The chemical problem at this site was a mixed surface: exposed hydrophobic side chains on helices, interspersed with acids and amides. A binder had to cover the greasy parts without stranding polar groups away from both water and a partner. The target was a MazG nucleotide pyrophosphohydrolase domain-containing protein from Anaerocolumna aminovalerica, and the binder was a nanobody.

Target sequence: MEKLKEIIKNVIDGIEVTTNLFYQQKNQEGFTELEGIIYLLNNMTNRVSELELEGNHVNIDIVKVNQILTDAMNALENLDTILLSDILNYELKEVLIEYQDSIL

Starting nanobody: QVQLVESGGGLVQPGGSLRLSCAASGIIDRALLTGWYRQAPGKQRELVARSMFAFLIQYADSVKGRFTISRDNDKSTVYLQMNSLKPEDTAVYYCNIIATPSDDGPLSESWGQGTQVTVSS

The predicted pose of the binder on its target:
Amino acid sequence: MEKLKEIIKNVIDGIEVTTNLFYQQKNQEGFTELEGIIYLLNNMTNRVSELELEGNHVNIDIVKVNQILTDAMNALENLDTILLSDILNYELKEVLIEYQDSIL
Amino acid sequence: QVQLVESGGGLVQPGGSLRLSCAASGIIDRALLTGWYRQAPGKQRELVARSMFAFLIQYADSVKGRFTISRDNDKSTVYLQMNSLKPEDTAVYYCNIIATPSDDGPLSESWGQGTQVTVSS
């Protein structure tokens, strides 16, 4: 649980940095930061699975997260970094903040 | 930009296996999104598998548990391992890579010309 909280905080912070870079058209830095986020999201998914196998309920809507990530990949298939940034900032970040709020 | 080259297609019996290869020399180090797509006669091209930064992997529901996307950076190659093949997997398979910019230029997209996979008794 404590490691999952740290991962999620770092993803939220990373989304804010990454989307600001894309909105400023600093794409090379933006993609470098995005790689870090995707690495952390992979770790988040693994950690949620481990906790649930240990009998813990994790209050993250993984079905919704997976749909949001599908939409993000679809934006990239269309070469659309602004749509990607909107998806990260207004959909993914919101789900993760909702989790943070549920454990305060 | 670099042309992607698919190989490894062929004729196989139901239940068989094939491994497709995608030669991606020159762009694999900047591969943001790598993917395999397929198109059967009379159908639209559809996603089979894709990977974002080699960390986040998606599969079409019809291939989950049977197909595996992977890459070998030393060989500059993207792979699709196809197990438990079915007649409905018959299609031309295409490799796609969307690469991050080497400067602040736009994303680049590369496609191969396709490799035929036929699953038939």
């Amino acid at each position: 649980m404590e490691k999952l909280k740290e991962i999620i905080k770092n993803v939220i912070d990373g989304i804010e940095v990454t989307t600001n870079l894309f909105y400023q058209q600093k794409n090379q830095e933006g993609f470098t930061e995005l790689e870090g986020i995707i690495y952390l999201l992979n770790n988040m998914t693994n950690r949620v699975s481990e906790l649930e196998l240990e009998g813990n309920h994790v209050n993250i809507d993984i079905v919704k997260v997976n749909q949001i990530l599908t939409d993000a990949m679809n934006a990239l298939e269309n070469l659309d970094t602004i749509l990607l940034s909107d998806i990260l900032n207004y959909e993914l970040k919101e789900v993760l903040i909702e989790y943070q709020d549920s454990i305060l | 930009q670099v042309q992607l080259v698919e190989s490894g297609g062929g004729l196989v019996q139901p239940g068989g296996s094939l491994r497709l290869s995608c030669a991606a020399s020159g762009i694999i180090d900047r591969a943001l999104l790598t993917g395999w797509y397929r198109q059967a006669p009379g159908k639209q091209r559809e996603l089979v598998a894709r990977s974002m930064f080699a960390f986040l992997i998606q599969y079409a529901d019809s291939v989950k548990g049977r197909f595996t996307i992977s890459r070998d950076n030393d060989k500059s190659t993207v792979y699709l391992q196809m197990n438990s093949l079915k007649p409905e997997d018959t299609a031309v398979y295409y490799c796609n890579i969307i690469a991050t910019p080497s400067d602040d230029g736009p994303l680049s997209e590369s496609w191969g010309q396709g490799t035929q996979v036929t699953v038939s008794s």

All structures and changes in binding here were computed, not measured. Numbering runs sequentially along each chain, without an antibody scheme.

In the starting model, the binder's CDR1 lay against target Phe31, Met73, Leu76 and Glu77. CDR2 stretched from target Leu34 and Ile38 across to Met73, while CDR3 reached Asn27, Gln28, Phe31 and Leu79. Framework Tyr37 hydrogen-bonded to target Glu77. This nanobody was the first working design.

## Trial 1: CDR2 and CDR3

For M52G/F55W/P101I, the predicted binding outlook was strongly negative. Binder Met52 had packed against target Leu34, Ile38, Met73 and Leu76, whereas glycine only grazed the surface. The pose shifted, with binder Trp55 leaving target Ile38 and Tyr39 for Thr45, Val65, Asn66 and Leu69. Binder Ile101 lost proline's contact with target Phe31. Removing a central side chain while enlarging a neighbor plausibly spoiled the fit.

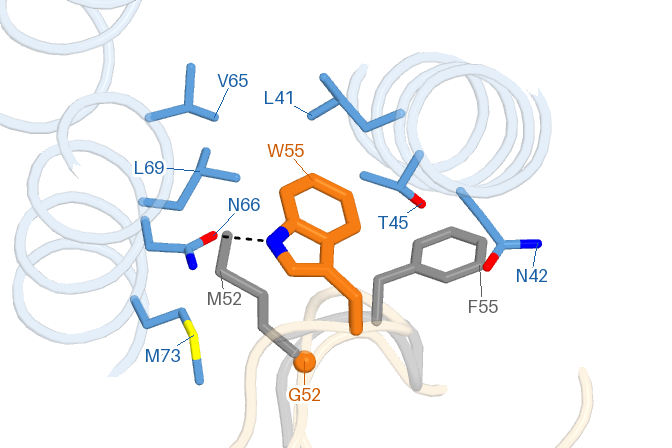
F55W and M52G near target Asn66, Leu69 and Met73, with the old binder laid onto the new pose, old side chains gray, new ones orange and target residues blue. In every panel, a dashed line is a polar contact in that particular model; the discussion ignores those that don't recur across predictions.

## Trial 2: CDR2 and CDR3

Introducing R50Y/F53R/D103A gave much looser predicted binding. No reliable pose emerged, so only the old contacts offered clues. Binder Arg50 had made a salt bridge to target Glu77, which tyrosine cannot reproduce, and a hydrogen bond to Asn74. Binder Phe53 had covered target Leu34 and Ile38, while binder Asp103 was scarcely involved.

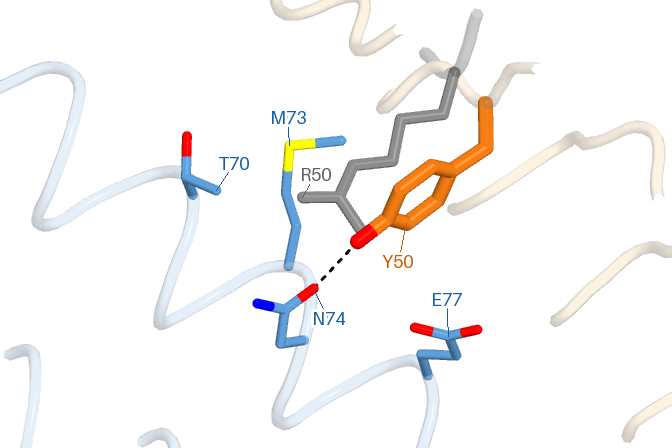
R50Y with target Thr70, Met73, Asn74 and Glu77.

## Trial 3: CDR3

When I98M went into the binder, predicted affinity fell. Methionine touched target Glu77 and Leu79 just as isoleucine had, although binder Arg50 stopped packing against Glu77. The contacts explained little; perhaps the stiffer, branched isoleucine held its shape better.

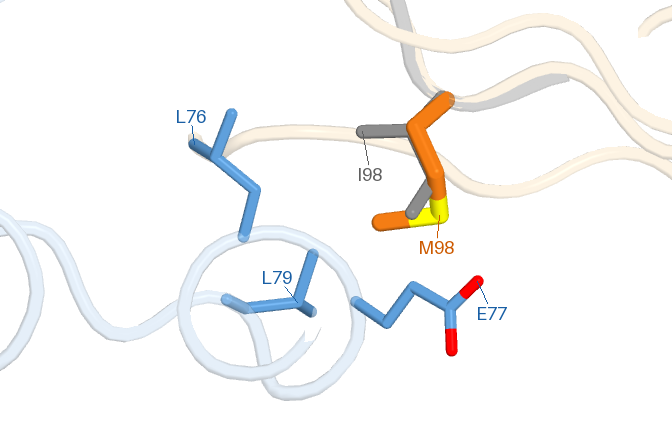
I98M with target Leu76, Glu77 and Leu79.

## Trial 4: all three CDRs

In the L33F/M52W/D103Y variant, modelled binding was far weaker than in the working design, and the complex could not be placed with confidence. Binder Leu33 and Met52 had both rested on target Met73 and Leu76. Large rings at both positions may have overcrowded that patch, though the peripheral change at binder position 103 could not be excluded.

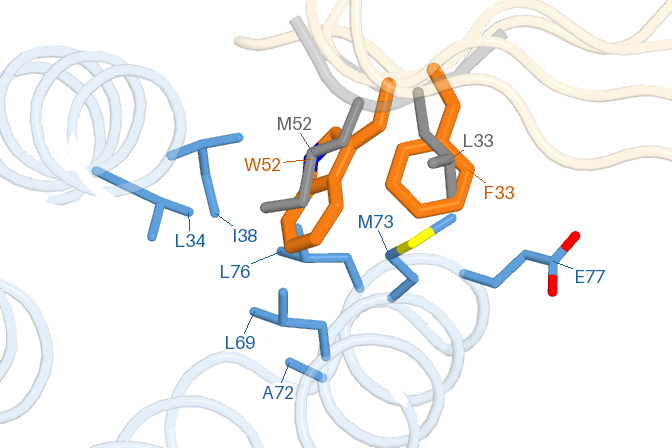
M52W and L33F with target Ile38, Met73, Leu76 and Glu77.

## Trial 5: all three CDRs

Built from the working design, L33G/F55K/I98H/D104V was predicted to be much the weaker binder. Its pose was uncertain. The changes removed binder Leu33's side chain, made hydrophobic positions 55 and 98 polar, and replaced Asp104, which had hydrogen-bonded to the backbone of target Asn27 and Gln28. Any of these could have mattered.

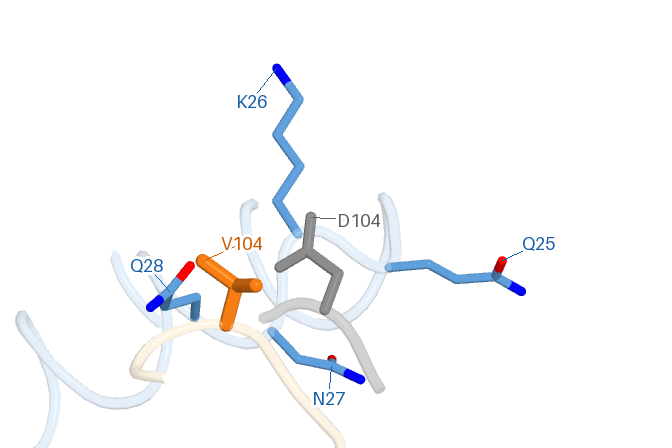
D104V near target Lys26, Asn27 and Gln28, with the variant laid onto the earlier design's pose.

## Trial 6: CDR1 and CDR3

The computed outlook for L32Q/S102Y/D103Y was roughly neutral. Binder Gln32 kept leucine's contact with target Phe31 but not Leu76. Neither tyrosine settled on the target, and binder Ser102's backbone hydrogen bond to target Gln28 disappeared. New packing elsewhere, including binder Leu56 on target Ile38, may have compensated. The working design stayed unchanged.

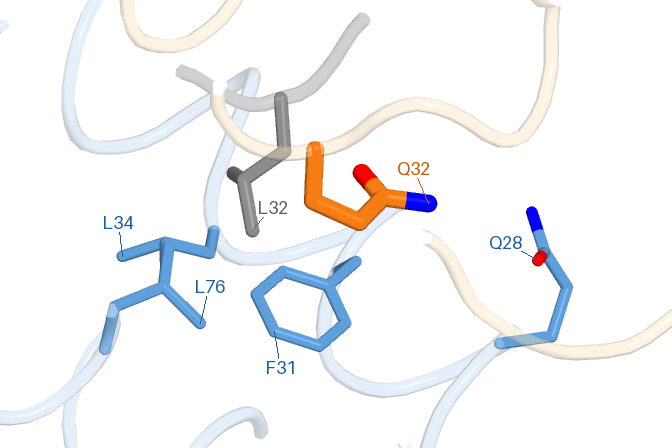
L32Q with target Gln28, Phe31, Leu34 and Leu76.

## Trial 7: CDR2 and CDR3

With F53R/I98V/P101I, the prediction was looser binding. Binder Arg53 gained a salt bridge to target Glu35 and a hydrogen bond to Gln28, but abandoned Leu34 and Ile38. Binder Val98 no longer reached target Glu77, and binder Ile101 made no lasting contact. The new polar bonds apparently did not repay the lost packing.

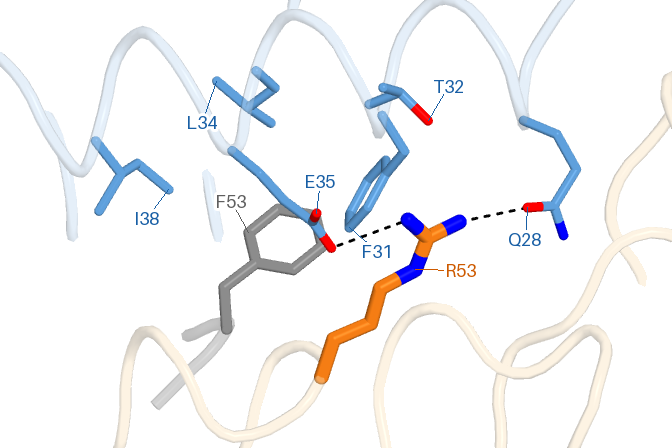
F53R with target Gln28, Phe31, Leu34, Glu35 and Ile38.

## Trial 8: CDR3

Putting I98R/P101A/L107M into the binder lowered predicted affinity sharply and left no trustworthy pose. Binder Ile98, Pro101 and Leu107 had together covered target Phe31 and Leu79. A charge beside that greasy patch, or a floppier loop, might have been responsible.

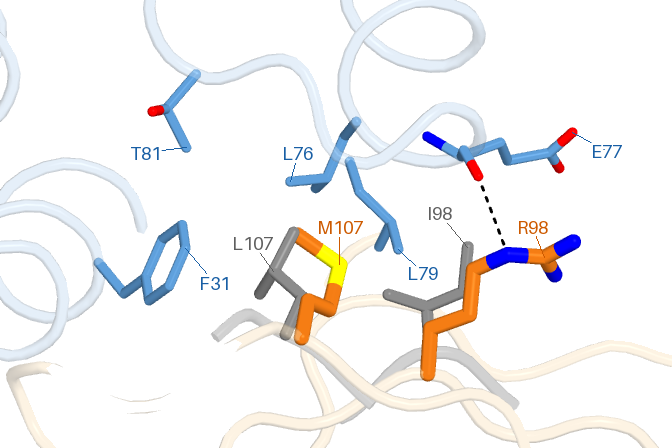
L107M and I98R with target Phe31, Glu77 and Leu79.

## Trial 9: CDR2

In the M52L variant, predicted binding was about as strong as in the working design. Leucine lost methionine's contact with target Leu34 but kept Ile38, Met73 and Leu76, suggesting that either medium-sized hydrophobic residue could serve. The change was not kept at this point.

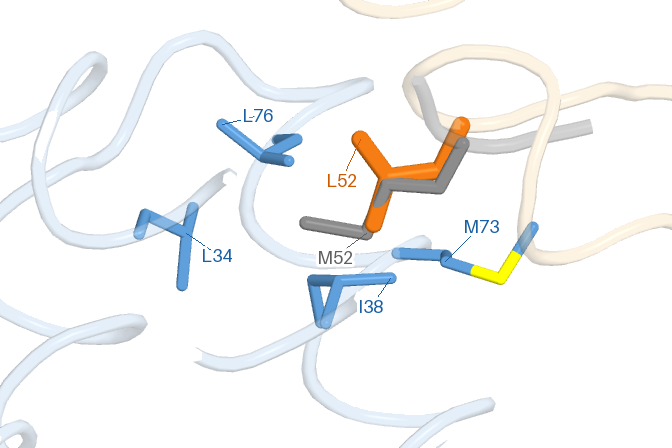
M52L with target Leu34, Ile38, Met73 and Leu76.

## Trial 10: CDR1

The L32I variant, made from the working design, was the stronger binder in the prediction. Both isomers packed against target Phe31 and Leu76, and binder Arg50 lost some packing on target Glu77, so the contacts did not explain the gain. Branching nearer the backbone may have steadied the loop. L32I was carried forward.

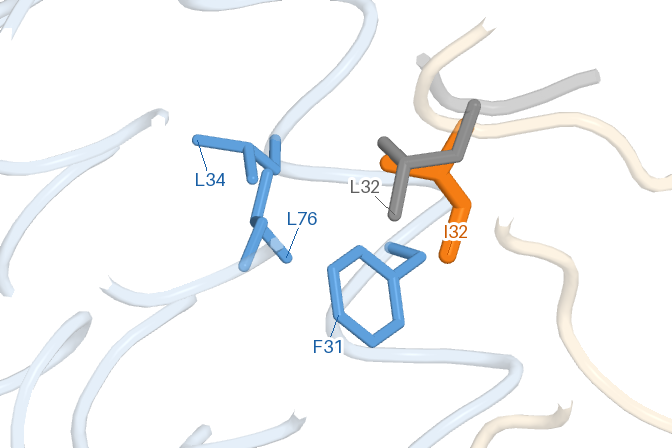
L32I with target Phe31, Leu34 and Leu76.

## Trial 11: all three CDRs

For L33I/F55Y/L56M/D104I, the modelled outlook was negative. Binder Ile33 moved from target Glu77 onto Met73 and Leu76, and binder Tyr55 and Met56 spread toward target Asn42. However, binder Ile104 lost aspartate's hydrogen bonds to the backbone of target Asn27 and Gln28, and binder Ser102 also released Gln28. Losing that polar anchor may have outweighed the broader packing.

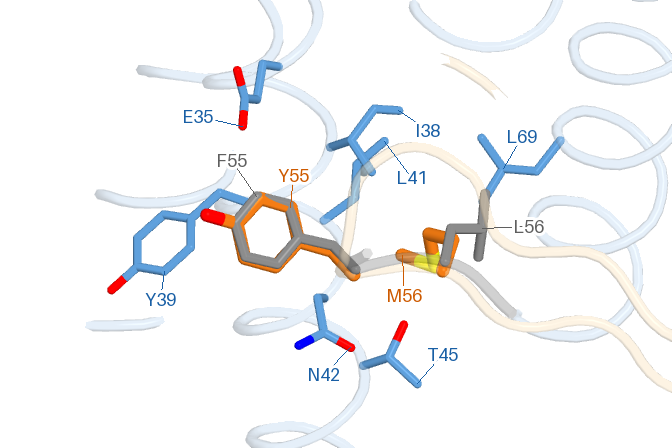
F55Y and L56M with target Ile38, Tyr39, Asn42 and Leu69.

## Trial 12: CDR2 and CDR3

Introducing F53D/L56I/Q58R/D104T loosened predicted binding greatly, with no dependable pose. Binder Phe53's broad packing and Asp104's hydrogen bonds were both at stake, as were Leu56's contact with target Leu69 and Gln58's hydrogen bond to target Thr70. Their effects could not be separated.

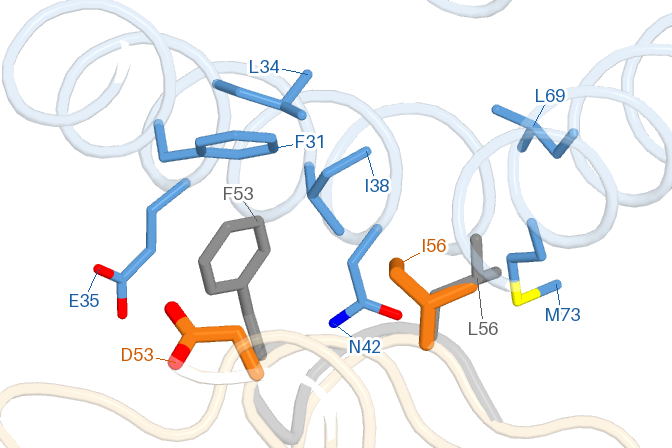
F53D and L56I near target Leu34, Ile38 and Leu69, with the variant laid onto the earlier design's pose.

## Trial 13: CDR2

When F53D went in alone, predicted affinity dropped. The binder's phenyl ring had spanned target Phe31, Leu34, Glu35 and Ile38, while aspartate touched only Ile38. A short acid was probably ill suited to a hydrophobic patch bordered by glutamate. Binder Asp104 also came close to the like-charged target Glu29.

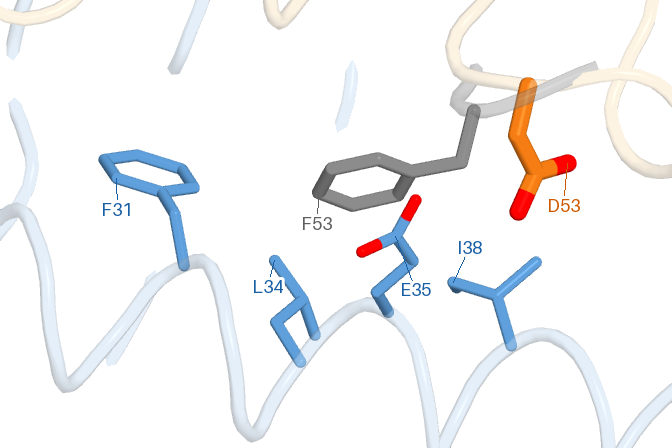
F53D with target Phe31, Leu34, Glu35 and Ile38.

## Trial 14: CDR2 and CDR3

In the F53M/F55H/I98V/S108N variant, computed binding was weaker than in the working design. Binder Met53 lost target Ile38, His55 lost target Tyr39, and Val98 lost target Glu77. Binder position 108 hardly engaged either way. Several modest packing losses probably added up.

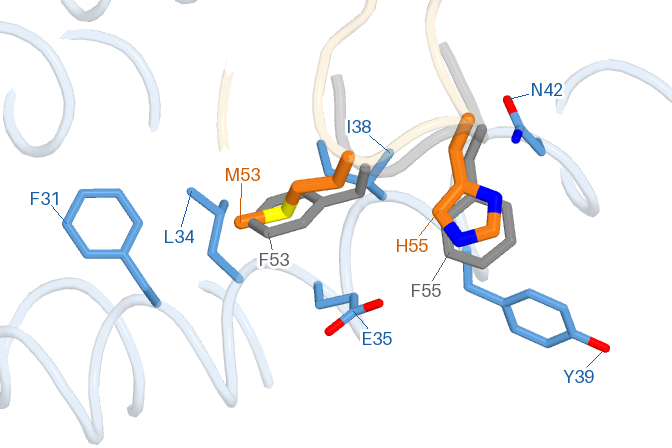
F53M and F55H with target Phe31, Leu34, Ile38 and Tyr39.

## Trial 15: CDR2

Built on the working design, M52L/F55L/Q58E was predicted to be the stronger binder. Binder Leu55 retained packing on target Ile38 and Tyr39 and added a backbone hydrogen bond to Asn42. Binder Glu58 preserved the hydrogen bond to target Thr70, while binder Leu52 covered just target Ile38 and Met73. M52L had been neutral alone, which hinted at the other changes or the combination. All three were kept.

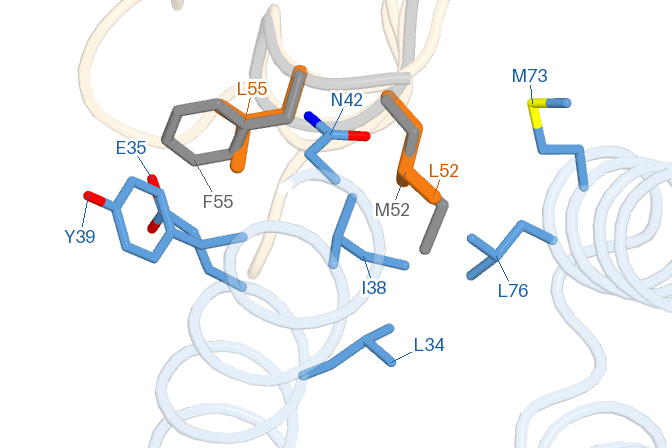
F55L and M52L with target Ile38, Tyr39, Asn42 and Met73.

## Trial 16: all three CDRs

The predicted outlook for L33I/L56F/P101D/L107I was positive. Binder Phe56 added target Asn66 to its contacts with Leu69 and Met73, and binder Ile107 added target Thr81 to Phe31 and Leu79. Binder Ile33 traded target Glu77 for the more hydrophobic Leu76. Binder Asp101 only brushed target Gln28, losing a backbone hydrogen bond that proline had made in the working design. Fuller packing was a plausible cause, though no change was isolated. All four were carried forward.

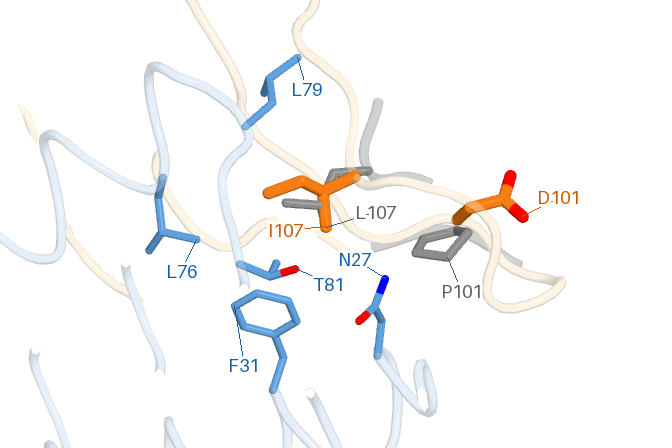
L107I and P101D with target Asn27, Phe31, Leu79 and Thr81.

## Trial 17: CDR1 and CDR2

With I32V/I33V/S51I, predicted binding became far looser. Binder Val32 still touched target Phe31, but Val33 lost target Met73, and binder position 51 remained marginal. Binder Leu55 and Glu58 also lost their hydrogen bonds to target Asn42 and Thr70. Shorter CDR1 side chains, extra bulk at 51, or both may have unseated CDR2.

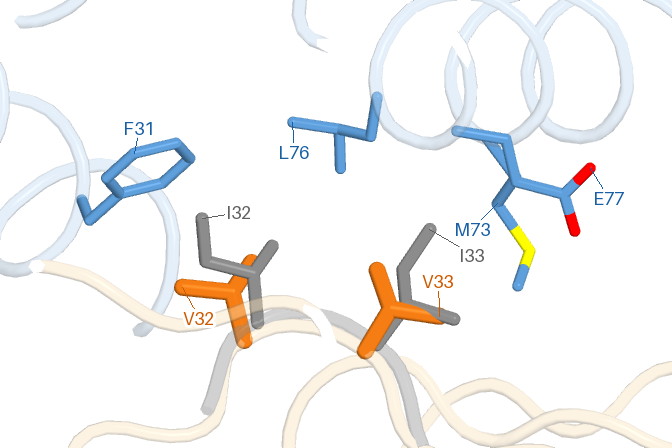
I33V and I32V with target Phe31, Met73, Leu76 and Glu77.

## Trial 18: CDR3

Putting I107T into the binder reduced predicted affinity. Threonine kept target Phe31 but lost Leu79 and Thr81. Hydrogen bonds from binder Ser102 to target Gln28 and from binder Asp104 to target Asn27 also vanished, suggesting that the larger hydrophobic side chain had helped position the whole loop.

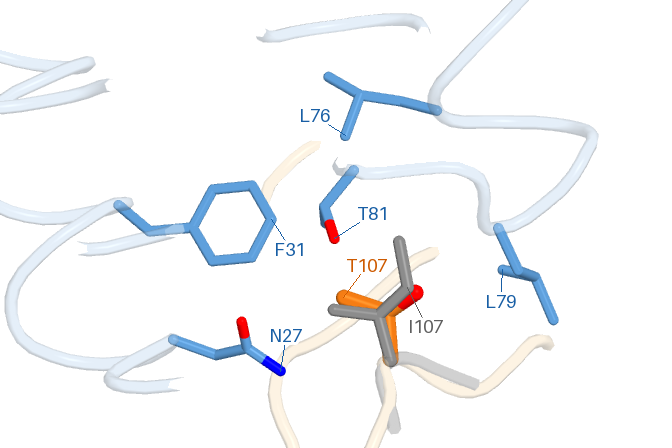
I107T with target Phe31, Leu79 and Thr81.

## The final design and what the target favored

The best design came from trial 16 and carried L32I/L33I/M52L/F55L/L56F/Q58E/P101D/L107I. It was predicted to bind far better than the starting nanobody, with a confidently modelled interface.

Final nanobody: QVQLVESGGGLVQPGGSLRLSCAASGIIDRAIITGWYRQAPGKQRELVARSLFALFIEYADSVKGRFTISRDNDKSTVYLQMNSLKPEDTAVYYCNIIATDSDDGPISESWGQGTQVTVSS

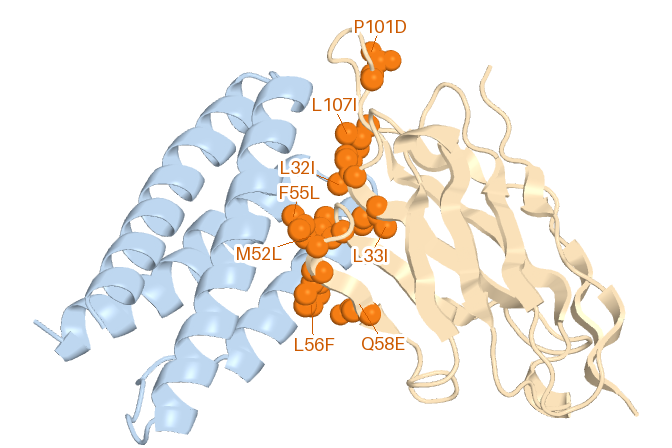
The whole final complex, with the target pale blue, the binder pale orange and side chains that differ from the start as orange spheres.

The predictions favored well-fitted hydrophobic side chains over target Phe31, Leu34, Ile38, Met73, Leu76 and Leu79. Single changes gave the clearest evidence: in the binder, isoleucine beat leucine at 32, methionine at 98 and threonine at 107, while phenylalanine beat aspartate at 53. Position 52 accepted methionine or leucine. Ile33, Leu55 and Phe56 completed the packing, but were supported only in combinations.

Around that core, the favored models kept polar partners: binder Arg50 and Tyr37 for target Glu77, a hydrogen-bonding side chain at 58 for target Thr70, and Asp104 for the backbone of target Asn27 and Gln28.

The predictions argued against charge at binder position 53 and a small polar residue at 107. More tentatively, since the changes came in groups, they also argued against shrinking the CDR1 side chains, putting glycine or tryptophan at 52, and giving up Arg50 or Asp104.